A lone tryptophan sits among the residues of this binding site, on a strand beneath one of the binder's helices. The target is the SseB protein N-terminal domain-containing protein from Nocardia. Every structure and outcome here is computed, so binding is predicted rather than measured.

Target: MSDTDGRDTLRSEIHAFYAGFGQPEALQAAFRQAALFVPVTDEERVTISHLGGIDWLCAFTSIEEYARFMMTRGYLTEGGIEAEREYRYHTLSGWRLLDYAESRDQPTGVAVDIIGSTPMAFPPEVTE

Starting binder: EEEEEEEEEEFEFEDAGFGIQITARIRRDKDDDEGRLIIKVKPTKGPDEITEEDIEKFKEKMAERLDLAAKLLELAKSSKSFYEYYYLWKRLFQ

Here is the predicted structure of the unmutated complex.
């Protein structure tokens, strides 16, 4: 059992990026290694957000970012705030998310902390 | 009585301007791969003190975040590789 999840490292690389520092290799490596919160449906399927004509798997580096996302969806899809709401998630590494995204029939990317002030995307690879 | 391993982390976070508290916590299954997020919303002053105006302010703030998200995802979608996306997105913030 490991309590190392890599989420702090990934957050640090994302923040370095927005501060004008960092390297793409370090960010990508940190993403691949991080164990992220990934919302799932009641049927335990990974929740997909469709935006801009492409499917996005949404993943989160913290409870705060995850909760912010779920609150935003609740307002947009459910018309208000409930006093208490419960959501299921799985913890998946970034590379497992990319594997899953690649297996899909539709072009699929991964969006990290998408409703935050420092969102980051990991688009699908394109083969020429 | 079935054992349910629970690891709670509790966060209070606020979106300024609408006078409610949002508390989020997690509860993990025995296996670290699965869990639940529990979000509670409670009024800072009581249910009767949350106004439609407060809710609209929250929606406006979230609309700003959704606009940023849309721009990010459109750029990522149109990029041929992670490296192309990385430097294009970085340039927009220079």
């Amino acid at each position: 059992m490991s309590d190392t999840d890599g989420r702090d490292t990934l957050r640090s690389e994302i923040h370095a990026f927005y501060a004008g520092f960092g390297q793409p290799e370090a960010l990508q490596a940190a993403f691949r290694q991080a164990a992220l919160f990934v919302p799932v449906t009641d049927e335990e399927r990974v929740t997909i957000s469709h935006l801009g004509g492409i499917d996005w798997l949404c993943a989160f580096t913290s409870i705060e970012e995850y909760a912010r996302f779920m609150m935003t969806r609740g307002y947009l899809t459910e018309g208000g705030i409930e006093a208490e709401r419960e959501y299921r998630y799985h913890t998946l590494s970034g590379w497992r998310l990319l594997d899953y995204a690649e297996s899909r029939d539709q072009p699929t990317g991964v969006a990290v902390d998408i409703i935050g002030s420092t969102p980051m995307a990991f688009p699908p690879e394109v083969t020429e | 009585e079935e054992e349910e391993e629970e690891e709670e982390e509790e966060f209070e976070f606020e979106d300024a301007g609408f006078g409610i508290q949002i508390t989020a916590r997690i509860r993990r299954d025995k296996d670290d791969d699965e869990g639940r997020l529990i979000i509670k919303v409670k009024p800072t002053k009581g249910p009767d003190e949350i106004t439609e105006e407060d809710i609209e302010k929250f929606k406006e703030k979230m609309a700003e975040r959704l606009d940023l998200a849309a721009k990010l995802l459109e750029l990522a979608k149109s990029s041929k590789s992670f490296y192309e996306y990385y430097y294009l997105w970085k340039r927009l913030f220079q």

The binder's third strand pairs with a target strand, while its second and third helices lie across largely hydrophobic patches. Each variant is built on, and compared with, the best design so far, called the template.

## Variant 1: G35N/F82V/Y86F

Binder G35 pairs with target Y89, F82 packs against target P24, L27, Q28 and F122, and Y86 hydrogen-bonds to the backbone of target G22. What follows from changing all three?

Prediction: The edits are expected to reduce affinity. N35 loses the backbone pairing, V82 only grazes target Q28, and F86 lacks the hydroxyl. Any of these losses could be responsible.

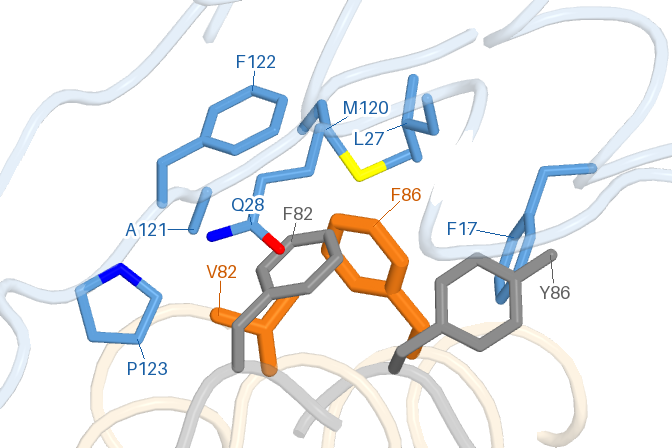
Y86F and F82V near target F17, L27, Q28 and F122, with old side chains gray, new ones orange and target residues blue. Throughout, dashed lines are the polar contacts of just the one model drawn; only those that persist from model to model count as bonds in the text.

## Variant 2: I20M

Binder I20, on the second strand, just brushes target I81. Does a flexible methionine make a difference?

Prediction: Affinity is expected to rise, and this variant becomes the template. M20 makes no steady target contact itself. Nearby packing shifts, with binder F13 reaching target M71, so the benefit may be indirect.

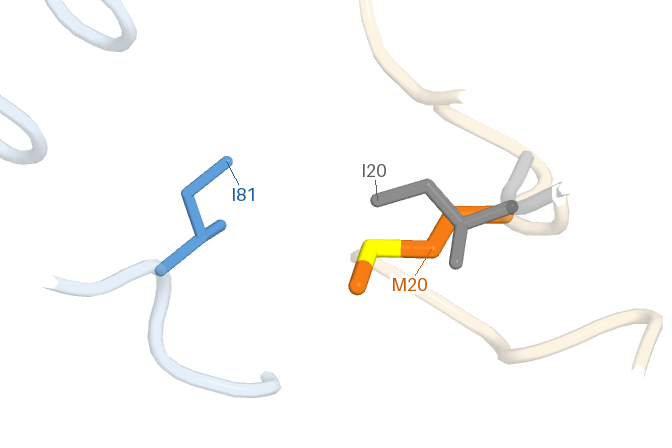
I20M beside target I81.

## Variant 3: I38K/A70D/Y86W

Binder I38 grazes target E84 to E86, and A70 has no steady partner. Y86 packs against target F17, Q23, P24 and L27 and hydrogen-bonds to the G22 and Q23 backbone. How do two charges and a larger ring fare?

Prediction: A large reduction in affinity is expected. K38 forms a salt bridge with target E84, but W86 loses both hydrogen bonds and D70 brings a charge near hydrophobic target L51.

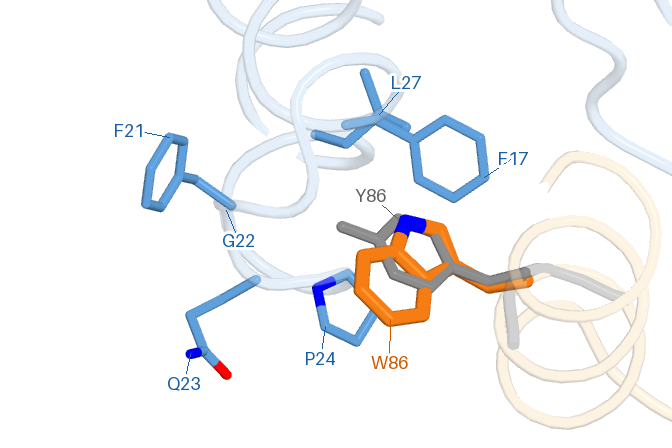
Y86W among target F17, G22, Q23, P24 and L27.

## Variant 4: Y86W

Binder Y86 offers both a ring for packing and a hydroxyl for the target backbone. What does tryptophan do on its own?

Prediction: This edit alone is expected to reduce affinity sharply. W86 touches all the same target residues but makes neither hydrogen bond, suggesting that packing cannot replace a well-placed hydroxyl.

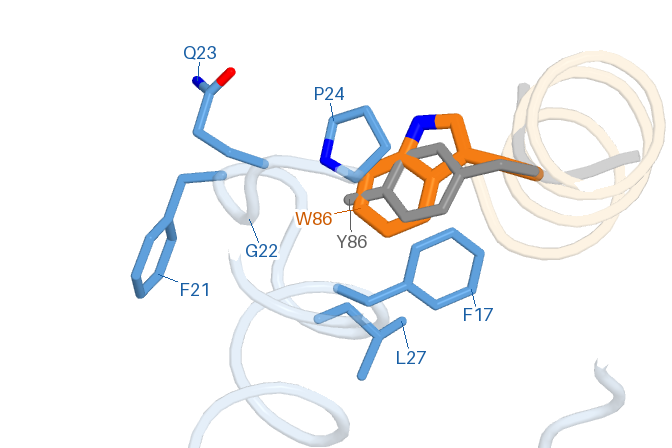
Y86W by target F17, L27 and the loop from F21 to Q23.

## Variant 5: F58Y

Binder F58, on the second helix, packs against target Y75. What does an added hydroxyl bring?

Prediction: Weaker binding is expected. Y58 keeps that contact but gains no hydrogen bond to the target, so its hydroxyl may be giving up water without finding a partner.

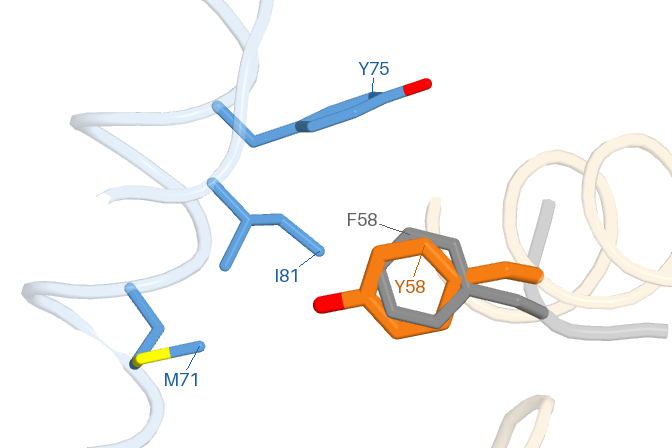
F58Y near target M71, Y75 and I81.

## Variant 6: E9I/F82N/Y83K

Binder E9 touches target I63, F82 covers target P24, L27, Q28 and F122, and Y83 rests on target P24. What if the first turns hydrophobic and the others polar?

Prediction: Affinity is expected to fall steeply. I9 adds contact with target E64, but N82 barely reaches the target and K83 has no steady partner. Losing two aromatic rings is the likely cost.

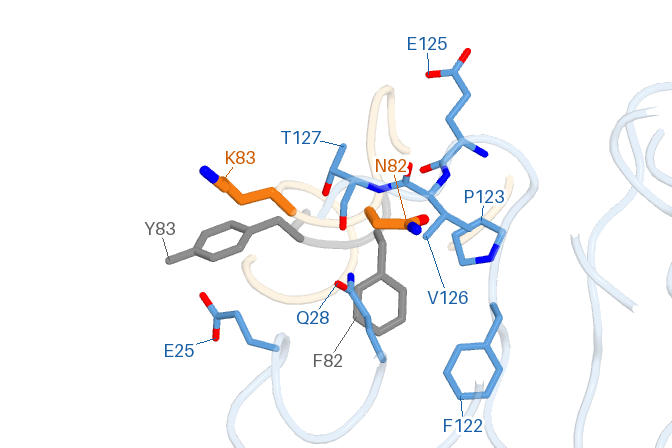
F82N and Y83K near target E25, Q28, F122 and P123.

## Variant 7: A69G

Binder A69, in the second helix, packs against target I114. How much does one methyl group matter?

Prediction: Removing it is expected to reduce affinity greatly. G69 hardly touches I114. Glycine probably leaves a gap, and its flexibility may also destabilize the helix.

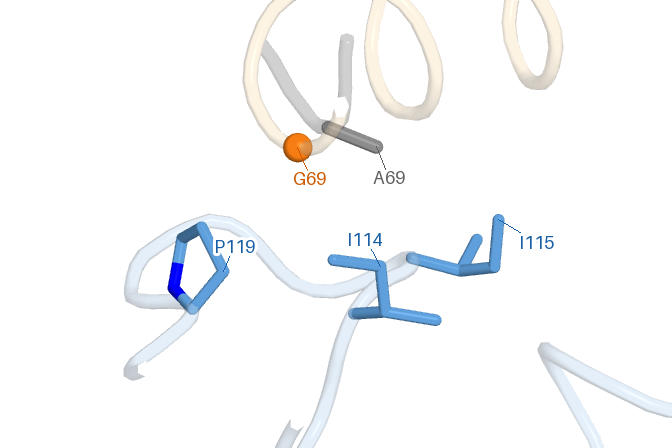
A69G beside target I114, I115 and P119.

## Variant 8: R36Y/V41P/L66Q

Binder R36 forms a salt bridge with target E86 but lies near the like charge of target R88. V41 pairs with the backbone of target A83, and L66 touches target L76. Where does this combination lead?

Prediction: The expected result is reduced affinity. Y36 removes both repulsion and salt bridge, P41 loses the backbone bond, and Q66 has no steady contact. Their separate effects are unknown.

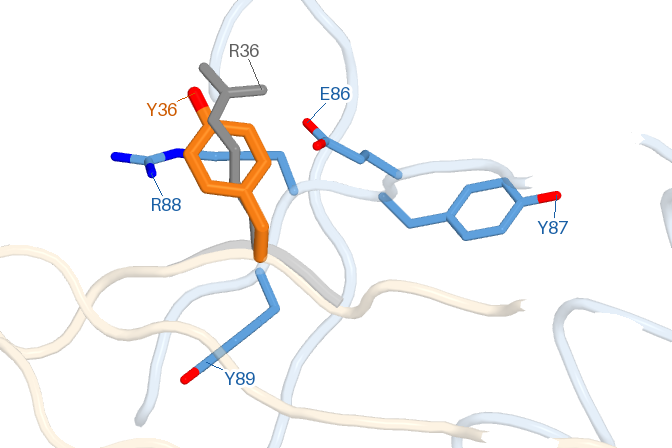
R36Y against target E86 to Y89.

## Variant 9: D33L

Binder D33, in a loop, makes a backbone hydrogen bond with target T91. Does its side chain matter?

Prediction: Leucine is expected to lower affinity. The bond survives, and the contacts offer no clear explanation. Aspartate may simply suit the loop better.

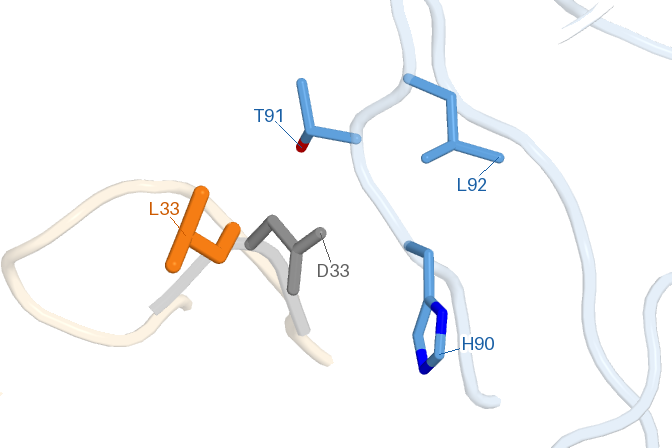
D33L near target H90, T91 and L92.

## Variant 10: K77L

Binder K77 lies against target G52 and I54. How does a purely hydrophobic side chain compare?

Prediction: Affinity is expected to drop. L77 keeps both contacts and adds target W56, so local packing does not explain the result.

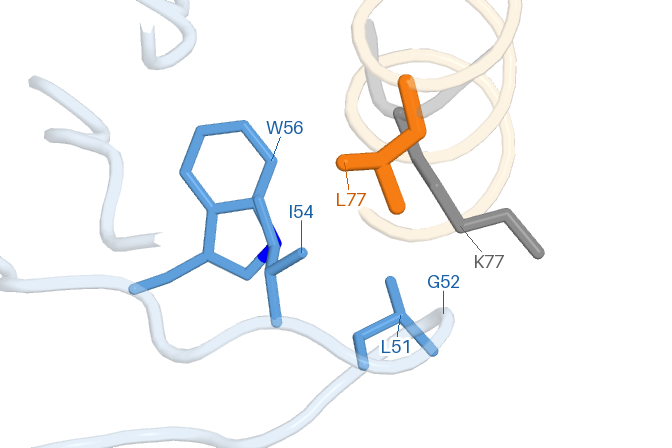
K77L by target L51, G52, I54 and W56.

## Variant 11: I38K/K77A/Y86W

Binder I38 skims the target strand, K77 touches target G52 and I54, and Y86 bonds to the target backbone. How does tryptophan fare in this company?

Prediction: The variant is expected to reduce affinity, though less severely than Y86W alone. W86 again lacks the hydrogen bonds. K38, bridging to target E84, or A77, keeping both contacts, may soften the loss.

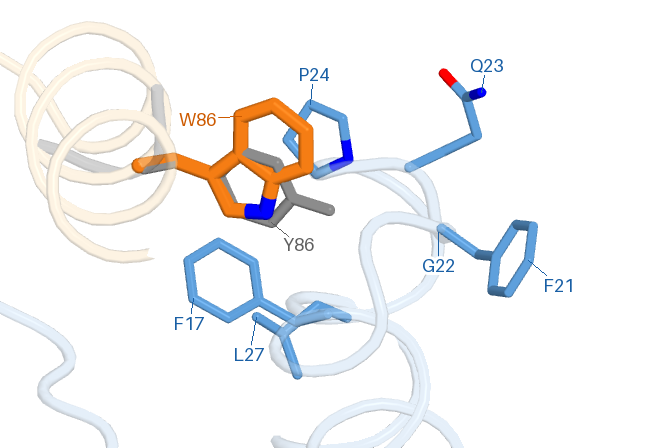
Y86W next to target F17, G22, Q23 and P24.

## Variant 12: Y86I

Binder Y86 spans target F17, Q23, P24 and L27. What happens with a smaller, branched side chain?

Prediction: Much weaker binding is expected. I86 packs only against F17 and P24 and loses both hydrogen bonds, again suggesting that this pocket needs tyrosine's reach and hydroxyl.

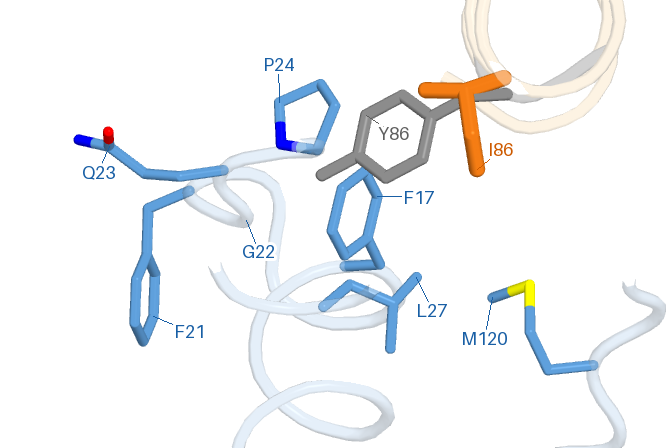
Y86I among target F17, Q23, P24 and L27.

## Variant 13: A24V/E34W/L37I

Binder A24 grazes target I63 and A67, E34 forms a salt bridge with target R88, and L37 packs against target Y66, A67 and Y87. What does more hydrophobic bulk do on these strands?

Prediction: These edits are expected to reduce affinity. V24 and I37 both pack against target I63, while W34 gives up the salt bridge. Crowding or the lost charge could be responsible.

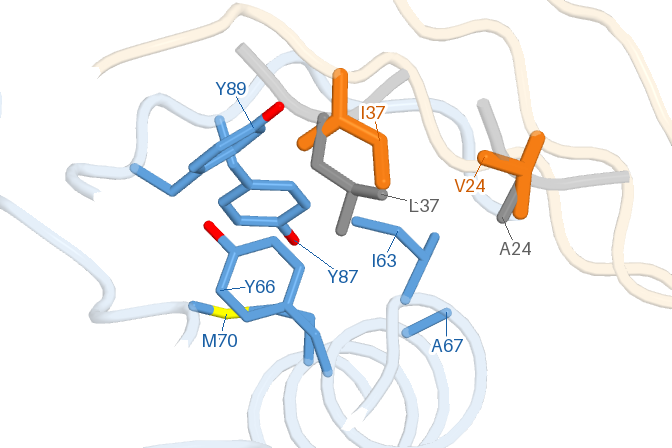
L37I and A24V near target I63, Y66, Y87 and Y89.

## Variant 14: Y85R

Binder Y85 packs against target M120, A121 and P123 and hydrogen-bonds to the A121 backbone. How does arginine compare?

Prediction: Affinity is expected to suffer badly. R85 retains only P123. A flexible, charged chain probably covers this nonpolar stretch poorly.

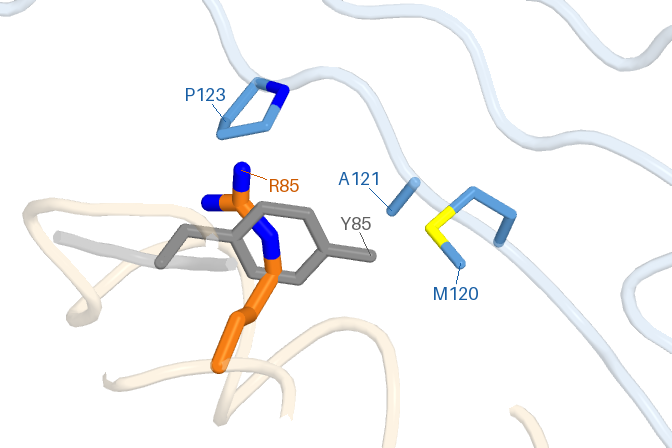
Y85R beside target M120, A121 and P123.

## Variant 15: I38K/Y85F

Binder I38 lightly touches target E84 to E86, and Y85 directs its hydroxyl at target A121. What comes of adding a charge and removing that hydroxyl?

Prediction: The pair is expected to enhance affinity and gives the new template. K38 packs against target E84, and F85 stays on target M120 and A121. Elsewhere, binder D15 gains a salt bridge with target R68. Neither edit can take sole credit, but the ring at 85 seems to matter more than its hydroxyl.

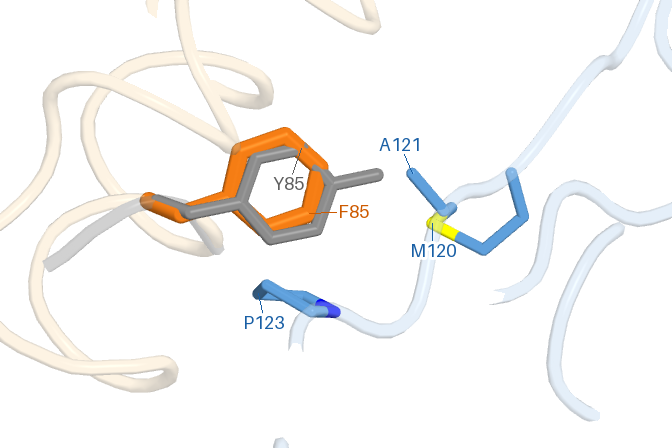
Y85F against target M120, A121 and P123.

## Variant 16: K30G/L37I/F93L

Binder K30 has no steady target contact, L37 touches target Y66 and pairs with Y87, and F93 rests on target Y18. How do these three edits play out?

Prediction: Enhanced affinity is expected, and all three are kept. I37 retains its pairing and adds target Y89, L93 adds target F17, and G30 stays clear of the target. Closer packing may help, but L37I also appears in the weaker variant 13, so its own effect is unresolved.

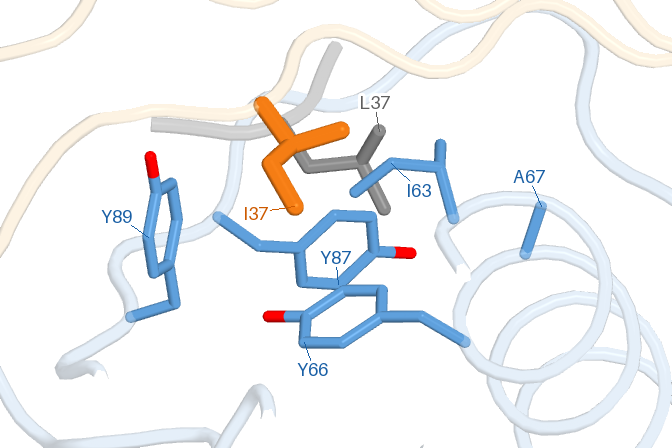
L37I near target Y66, Y87 and Y89.

## What the target wants

The best design carries I20M/K30G/L37I/I38K/Y85F/F93L. Its modelled interface is confident, and it is expected to bind far better than the start.

Final binder: EEEEEEEEEEFEFEDAGFGMQITARIRRDGDDDEGRIKIKVKPTKGPDEITEEDIEKFKEKMAERLDLAAKLLELAKSSKSFYEFYYLWKRLLQ

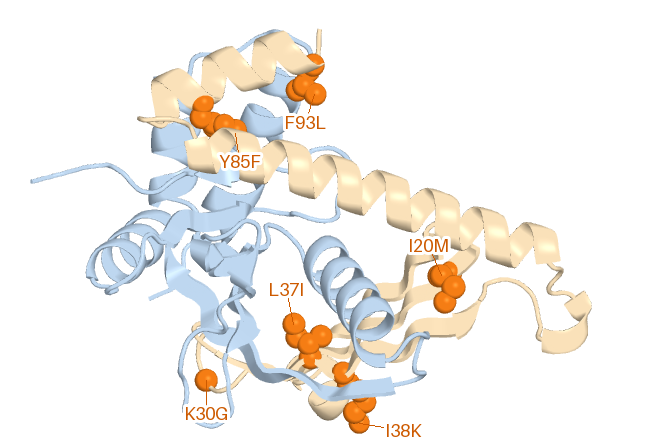
The final complex, with the target pale blue, the binder pale orange and the changed side chains as orange spheres.

On the binder's third helix, the predictions favor tyrosine at 86, reaching the backbone of target G22 and Q23, and an aromatic ring at 85 over target M120 and A121. They also support keeping F82 against target P24, L27 and F122, though it is only ever changed alongside other residues. On the second helix, they favor alanine at 69 against target I114, phenylalanine at 58 and lysine at 77.

The favored design keeps the backbone pairing of binder residues 33 to 41 with target A83 to T91, with hydrophobic side chains at 37, 39 and 41. It also has methionine at 20, now touching target M71 and I81, and lysine at 38 beside acidic target E84.

The predictions argue against replacing Y86, putting arginine at 85 or glycine at 69, breaking the strand pairing, or adding leucine at 33 or 77.